Student: The target is a PAS fold protein from Clostridium: MSNITALRGIKELPFIVANDDVIVEVSQQFLDMTEFTVEDFKNKNIVELFRVLRVGPGVSYENIDDTTDYFLFTKSFEVKFVNIKVTGDIQEKVYVF

The starting antibody Fv, with heavy (HC) and light (LC) chains each numbered sequentially, is: VH: EVQLVESGGGLIQPGGSLRLSCAASGLTLSDYDMHWVRQAPGKGLEWVSVLFYSGNTGYADSVKGRFTISRNNSKNTLYLQMNSLRAEDTAIYYCARALNYPIDSWGQGTLVTVSS VL: DIQMTQSPSSVSASVGDRVTITCRASQGIYTILAWYQQKPGKAPQLLIYAASYLESGVPPRFSGSGSGTDFTLTITSLQPEDFASYYCQQNFSILQLTFGGGTKVEIK

Modelled complex:
Amino acid sequence: MSNITALRGIKELPFIVANDDVIVEVSQQFLDMTEFTVEDFKNKNIVELFRVLRVGPGVSYENIDDTTDYFLFTKSFEVKFVNIKVTGDIQEKVYVF
Amino acid sequence: EVQLVESGGGLIQPGGSLRLSCAASGLTLSDYDMHWVRQAPGKGLEWVSVLFYSGNTGYADSVKGRFTISRNNSKNTLYLQMNSLRAEDTAIYYCARALNYPIDSWGQGTLVTVSS
Amino acid sequence: DIQMTQSPSSVSASVGDRVTITCRASQGIYTILAWYQQKPGKAPQLLIYAASYLESGVPPRFSGSGSGTDFTLTITSLQPEDFASYYCQQNFSILQLTFGGGTKVEIK
């Protein structure tokens, strides 16, 4: 059972999953929050996701700090504040927003 | 070392057109959001335009419809096409870059003077 | 668009003084605000982003605070190289950025 499934229903969280920094899964809640489509993210590098959402302040995706309030911009340029939690390893890394 | 070098400024009559260039070195321009910011002599900074790395654009209301931001990736150069120039467009025009946020590098500017 | 009202417009100060500059947004912008320094005849340089994060290489005598509509830049011990103009800038509206009117810090 993956960490996502063990924590709570995977459908209820805005998350993404990356293998070797390549996005392989994007939750519907994440797509709804950001107003993008799965085609905008799937099979792309995690760096491109952070660029598309314009994540700040001055974020390096390799050093996400779960004590920082990050901001991102939706497709319609609405700002959202999130606390990003990262679990797993490079083979399967989960980003919960 | 990142360098942004503006050119194309000069004296132009009201109603005229001018194209500014910003040659970039030490960075691939298309990886960044690129901005134009202007400063009238003795005045404060005024944001003019942005070209997102993705191709989306934004313009200040004072220039919307008259100015067009663009880039040529093969020349690694940003442009500002300025049409229907007015006296209030007189300023030093700075080219600036941002990864996402904030603007963190600036050129030294090029002077545009709009006067009859 | 979002108006940024900066005060004071100028301040005369001596080396060693504490200087406080304020910036007020016409609507809430959370912490999506930057501060720039501009020395005479030079391009602006980034000091602070996201209201309170110092850009690399900025001396620790500079600090920023605030959220929502009210923001402050503080220089705790003014140095000769700090005599310059200072601008706030909101980045909350990313297609319509706006600067404050500027604050000129002059030697007394």

Tutor: All structures and outcomes here are computed predictions about the binding interface, not measurements.

Student: Does the HC Y53K + LC Y30L mutant hold the target more tightly?

Tutor: Seemingly not; its predicted grip loosens greatly. Originally, HC Y53 rests against target R51 and LC Y30 against target F81. The mutant cannot be placed reliably, so its contacts are unknown. Losing both rings, or putting lysine near arginine, could be responsible.

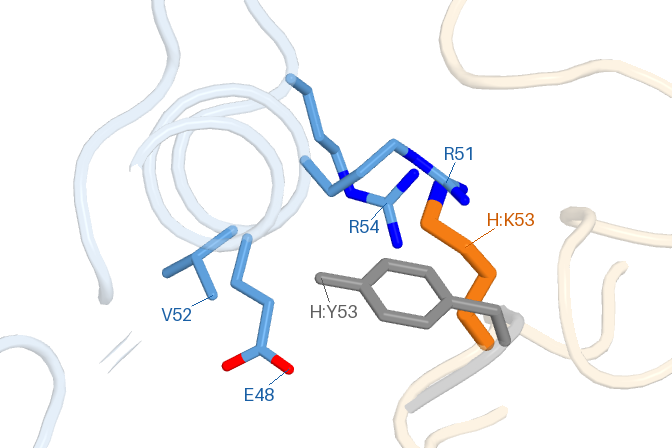
HC Y53K is overlaid on the earlier pose near target R51 and R54, with the old side chain gray, the new orange and the target's residues blue. The close-ups each come from a single predicted structure, whose polar contacts are dashed; only those that persist from model to model count as bonds in the text.

Student: Claim: HC Y101T binds better than the running best. Agree or disagree?

Tutor: Agree, it is predicted to bind better and becomes the running best. In CDR-H3, tyrosine touched target F71, while threonine touches F73 too. The smaller residue may let the loops resettle: HC D31 gains a salt bridge to target R51 and HC Y53 reaches target V52 and R54, although HC L99 and N100 lose hydrogen bonds to R51.

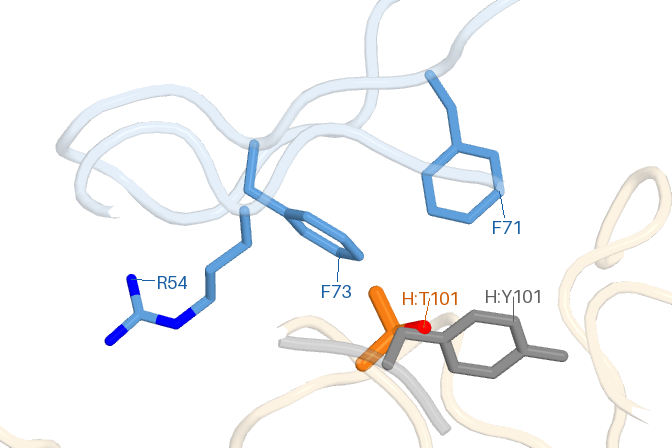
HC Y101T is shown with target R54, F71 and F73.

Student: How does HC N100R affect recognition of the target?

Tutor: Predicted recognition looks essentially the same, so the mutation is not kept. Asparagine touched target R54 and hydrogen-bonded to the V55 backbone. Arginine also reaches target R51 and bonds to the G58 and V59 backbone, but those extra contacts bring no clear benefit.

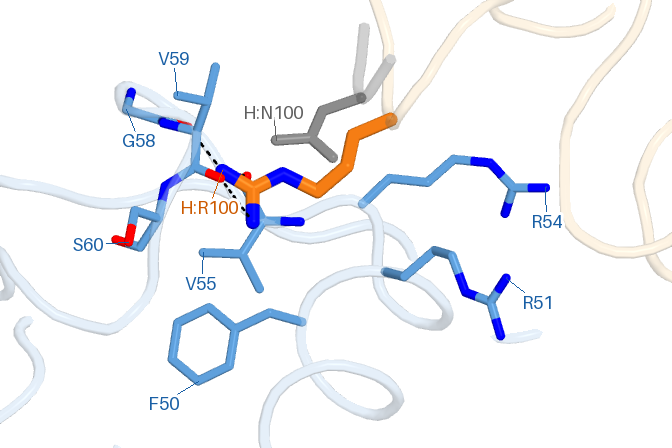
HC N100R is shown with target R51, R54, V55, G58 and V59.

Student: After LC A50W + LC L95I, does binding go down?

Tutor: Yes, predicted binding goes down. In CDR-L2, alanine touched only target P57, whereas tryptophan also meets G56, T68, D69 and F71. In CDR-L3, isoleucine nearly loses leucine's contact with target F77. Either crowding by tryptophan or poorer packing on F77 could explain it.

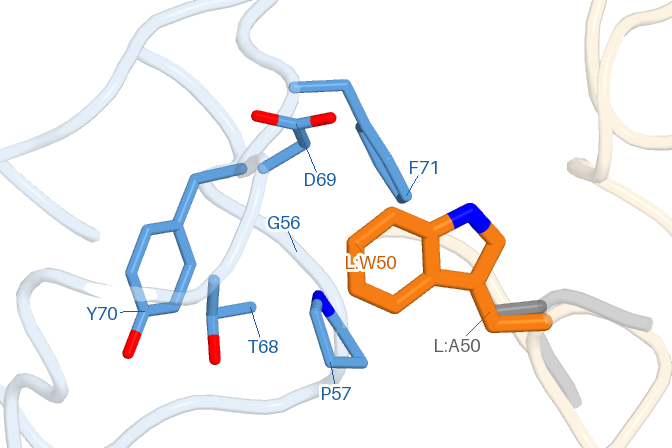
LC A50W is shown with target G56, P57, T68, D69 and F71.

Student: Does LC Y30H hold on more tightly?

Tutor: Seemingly not; its modelled grip stays similar, and tyrosine remains. Both side chains lie against target F81 from CDR-L1, suggesting that a smaller ring can do the same job.

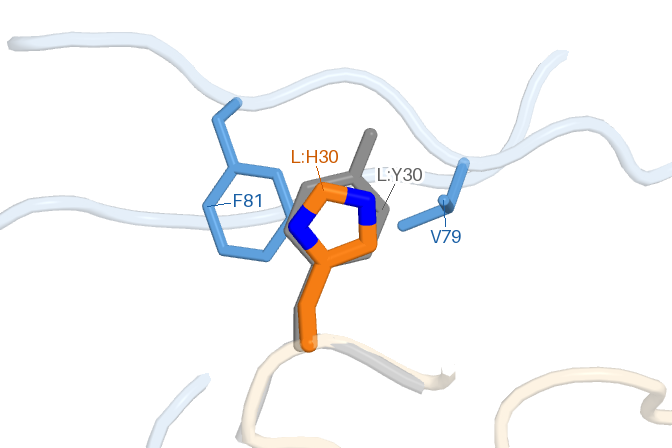
LC Y30H is shown with target V79 and F81.

Student: Claim: LC Y53E beats the running best. Agree or disagree?

Tutor: Disagree; it is predicted to bind worse. This CDR-L2 tyrosine lies against target P57, which glutamate only grazes. Aromatic faces pair well with proline rings, and a charged carboxylate is probably a poor substitute.

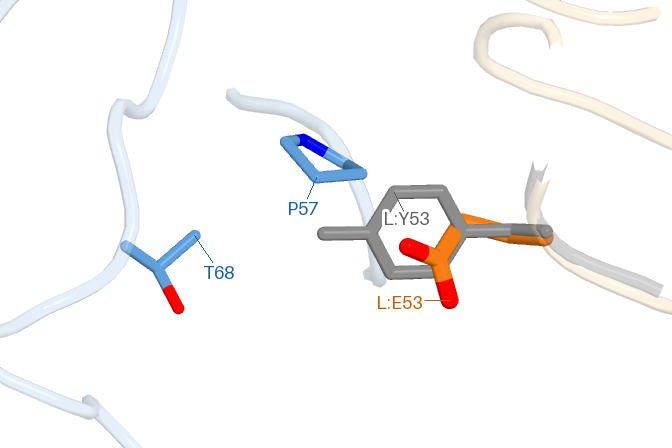
LC Y53E is shown with target P57 and T68.

Student: What does HC D31I + HC N100R do to recognition?

Tutor: Predicted recognition improves, making this the running best. In CDR-H1, isoleucine trades the salt bridge with target R51 for packing and a backbone hydrogen bond. Arginine again extends the bonding from target V55 to G58 and V59, while HC Y32 gains contact with target R51. Since HC N100R alone changed little, HC D31I seems to matter, by itself or together with the arginine.

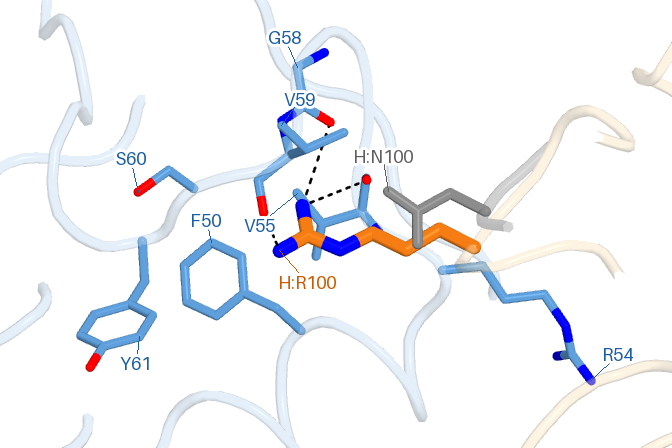
HC N100R is shown with target F50, R54, V55, G58 and V59.

Student: Does binding drop after HC A98V + HC T101N?

Tutor: No, predicted binding goes up instead, and both mutations carry forward. Neither alanine nor valine at HC 98 steadily touches the target. Asparagine keeps target F71 but loses threonine's F73 contact and its bond to the R54 backbone, while LC I32 gains target F81. These contacts don't readily explain the improvement; perhaps CDR-H3 is better shaped.

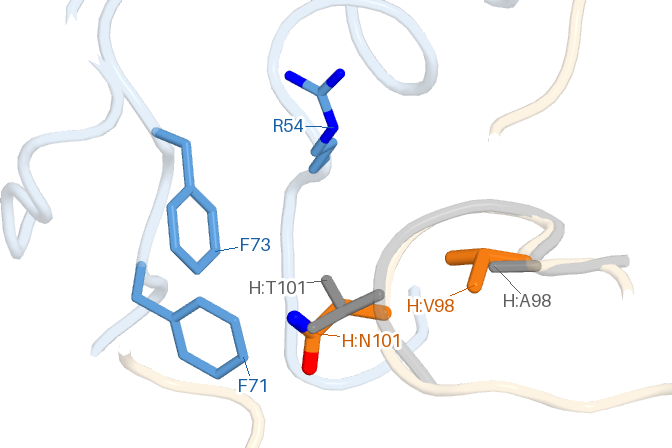
HC A98V + HC T101N is shown with target R54, F71 and F73.

Student: On this background, does LC Y30H tighten the hold?

Tutor: Seemingly not; the predicted grip stays similar. Histidine again takes over tyrosine's contact with target F81, and the running best stands.

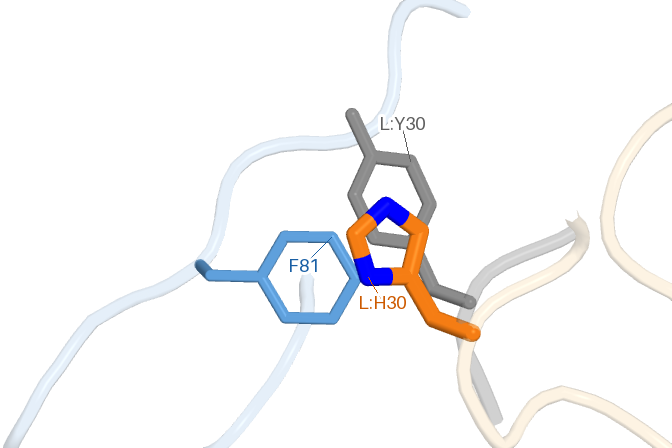
LC Y30H is shown beside target F81.

Student: Claim: HC N56R is a better binder. Agree or disagree?

Tutor: Disagree; it is predicted to be about equal and is not kept. Arginine in CDR-H2 leans on target F77, which asparagine hardly reached. Losses may offset that: HC Y53 lets go of target R54 and the V52 backbone, and LC I32 of target F81.

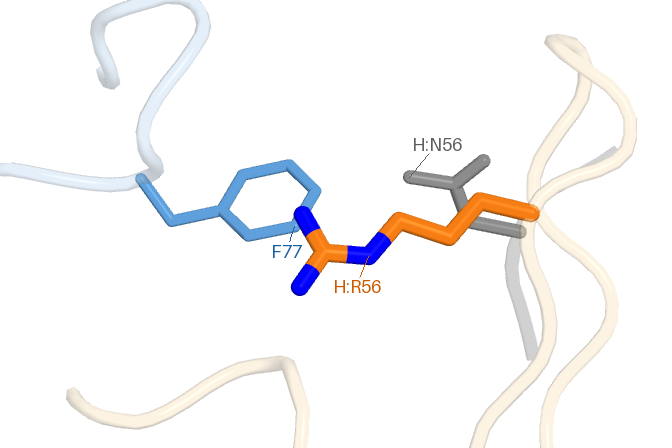
HC N56R is shown beside target F77.

Student: How is recognition affected by combining them, as HC N56R + LC Y30H?

Tutor: It looks essentially the same in the prediction, so neither stays. Arginine adds packing on target F77 and histidine preserves it on F81, but HC Y53 again loses its bond to target V52.

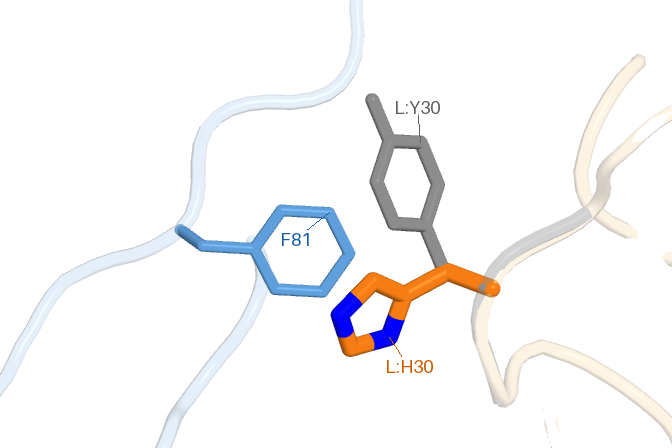
LC Y30H is shown with target F81.

Student: Does binding fall with HC D33S + LC Y30N?

Tutor: Yes, predicted binding falls sharply. HC D33 formed a salt bridge with target R54, which serine scarcely reaches. Asparagine still touches target F81, though HC Y53 and LC I32 lose contacts. The missing charge pair is a likely cause, but neither mutation appears alone.

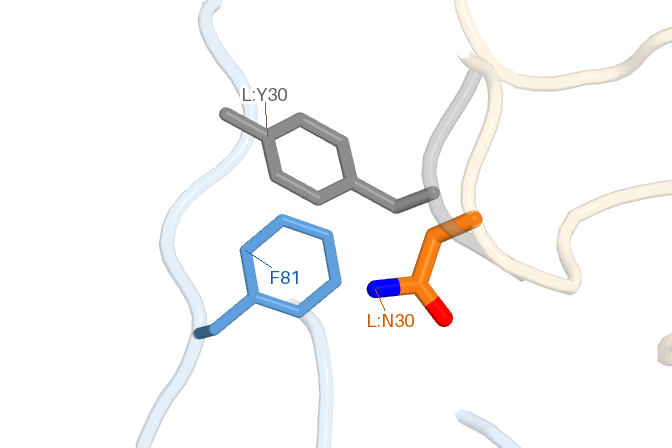
LC Y30N is shown beside target F81.

Student: Does LC Y30H + LC I94P grip more tightly?

Tutor: Seemingly not; its modelled grip loosens. Histidine keeps target F81 and was harmless alone, which points to proline. It retains isoleucine's contacts with target F73 and F77 but loses R54, and HC Y53 and R100 lose bonds to target V52 and V59. Proline's short, rigid ring may fit CDR-L3 less well.

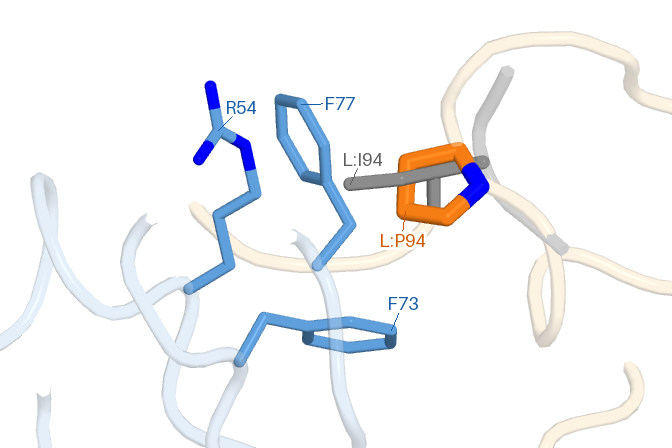
LC I94P is shown with target R54, F73 and F77.

Student: Claim: HC F52W + LC L95M improves on the running best. Agree or disagree?

Tutor: Disagree; it is predicted to bind far worse. Both positions touch target F77 before and after. HC Y53 loses its bond to target V52 and LC I32 its contact with target F81, but those losses were tolerated earlier, so the contacts don't explain the drop. Tryptophan may be too bulky here.

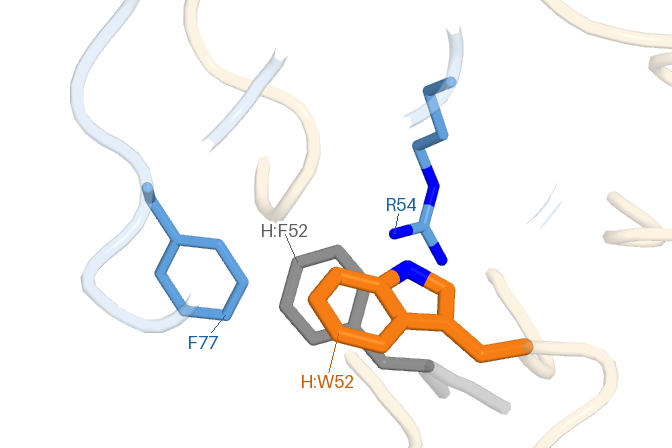
HC F52W is shown with target R54 and F77.

Student: What is the effect of LC F92W + LC L95M on recognition?

Tutor: Predicted recognition looks essentially the same, so neither is kept. Tryptophan adds target F81 to phenylalanine's V79 contact, while LC I32 loses F81. Methionine, like leucine, touches target F77. Its tolerance here suggests that HC F52W drove the previous loss, without proving it.

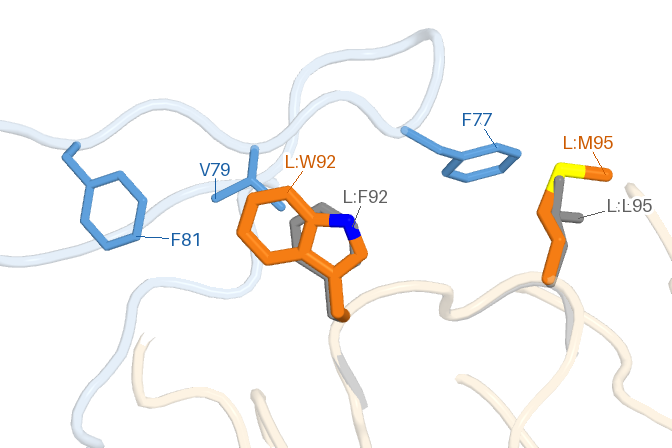
LC F92W + LC L95M is shown with target F77, V79 and F81.

Student: Which design is best overall?

Tutor: The one with HC D31I + HC A98V + HC N100R + HC Y101N. It is predicted to bind far better than the start, with a confidently modelled interface: VH: EVQLVESGGGLIQPGGSLRLSCAASGLTLSIYDMHWVRQAPGKGLEWVSVLFYSGNTGYADSVKGRFTISRNNSKNTLYLQMNSLRAEDTAIYYCARVLRNPIDSWGQGTLVTVSS VL: DIQMTQSPSSVSASVGDRVTITCRASQGIYTILAWYQQKPGKAPQLLIYAASYLESGVPPRFSGSGSGTDFTLTITSLQPEDFASYYCQQNFSILQLTFGGGTKVEIK

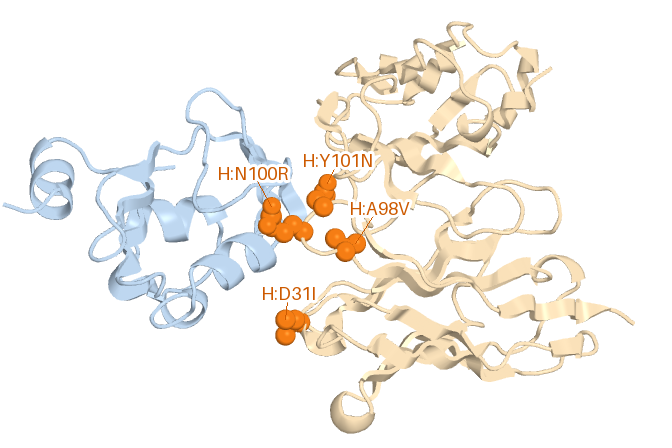
The final complex has the target in pale blue and the binder in pale orange, with side chains changed from the start as orange spheres.

Student: What does this target want from a binder?

Tutor: Around target R51 and R54, the predictions favor a mix of packing and polar contacts: hydrophobic HC I31 against R51, acidic HC D33 paired with R54, and aromatic HC Y53 alongside. With HC I31, they favor a long arginine at HC 100 bonding to the target's V55 and V59 backbone. HC V98 and N101 are favored as a pair, with the asparagine on target F71.

Elsewhere, they favor fitted nonpolar contacts: HC F52, LC I94 and LC L95 on target F77, LC I32 and F92 on target V79, LC Y53 on target P57, and tyrosine or histidine at LC 30 on target F81.

They disfavor glutamate at LC 53 and probably proline at LC 94. On evidence from paired mutations only, they also caution against removing the HC 33 charge, lysine at HC 53, and tryptophan at HC 52 or LC 50. A larger side chain that touches more of the target does not, by that alone, improve predicted binding.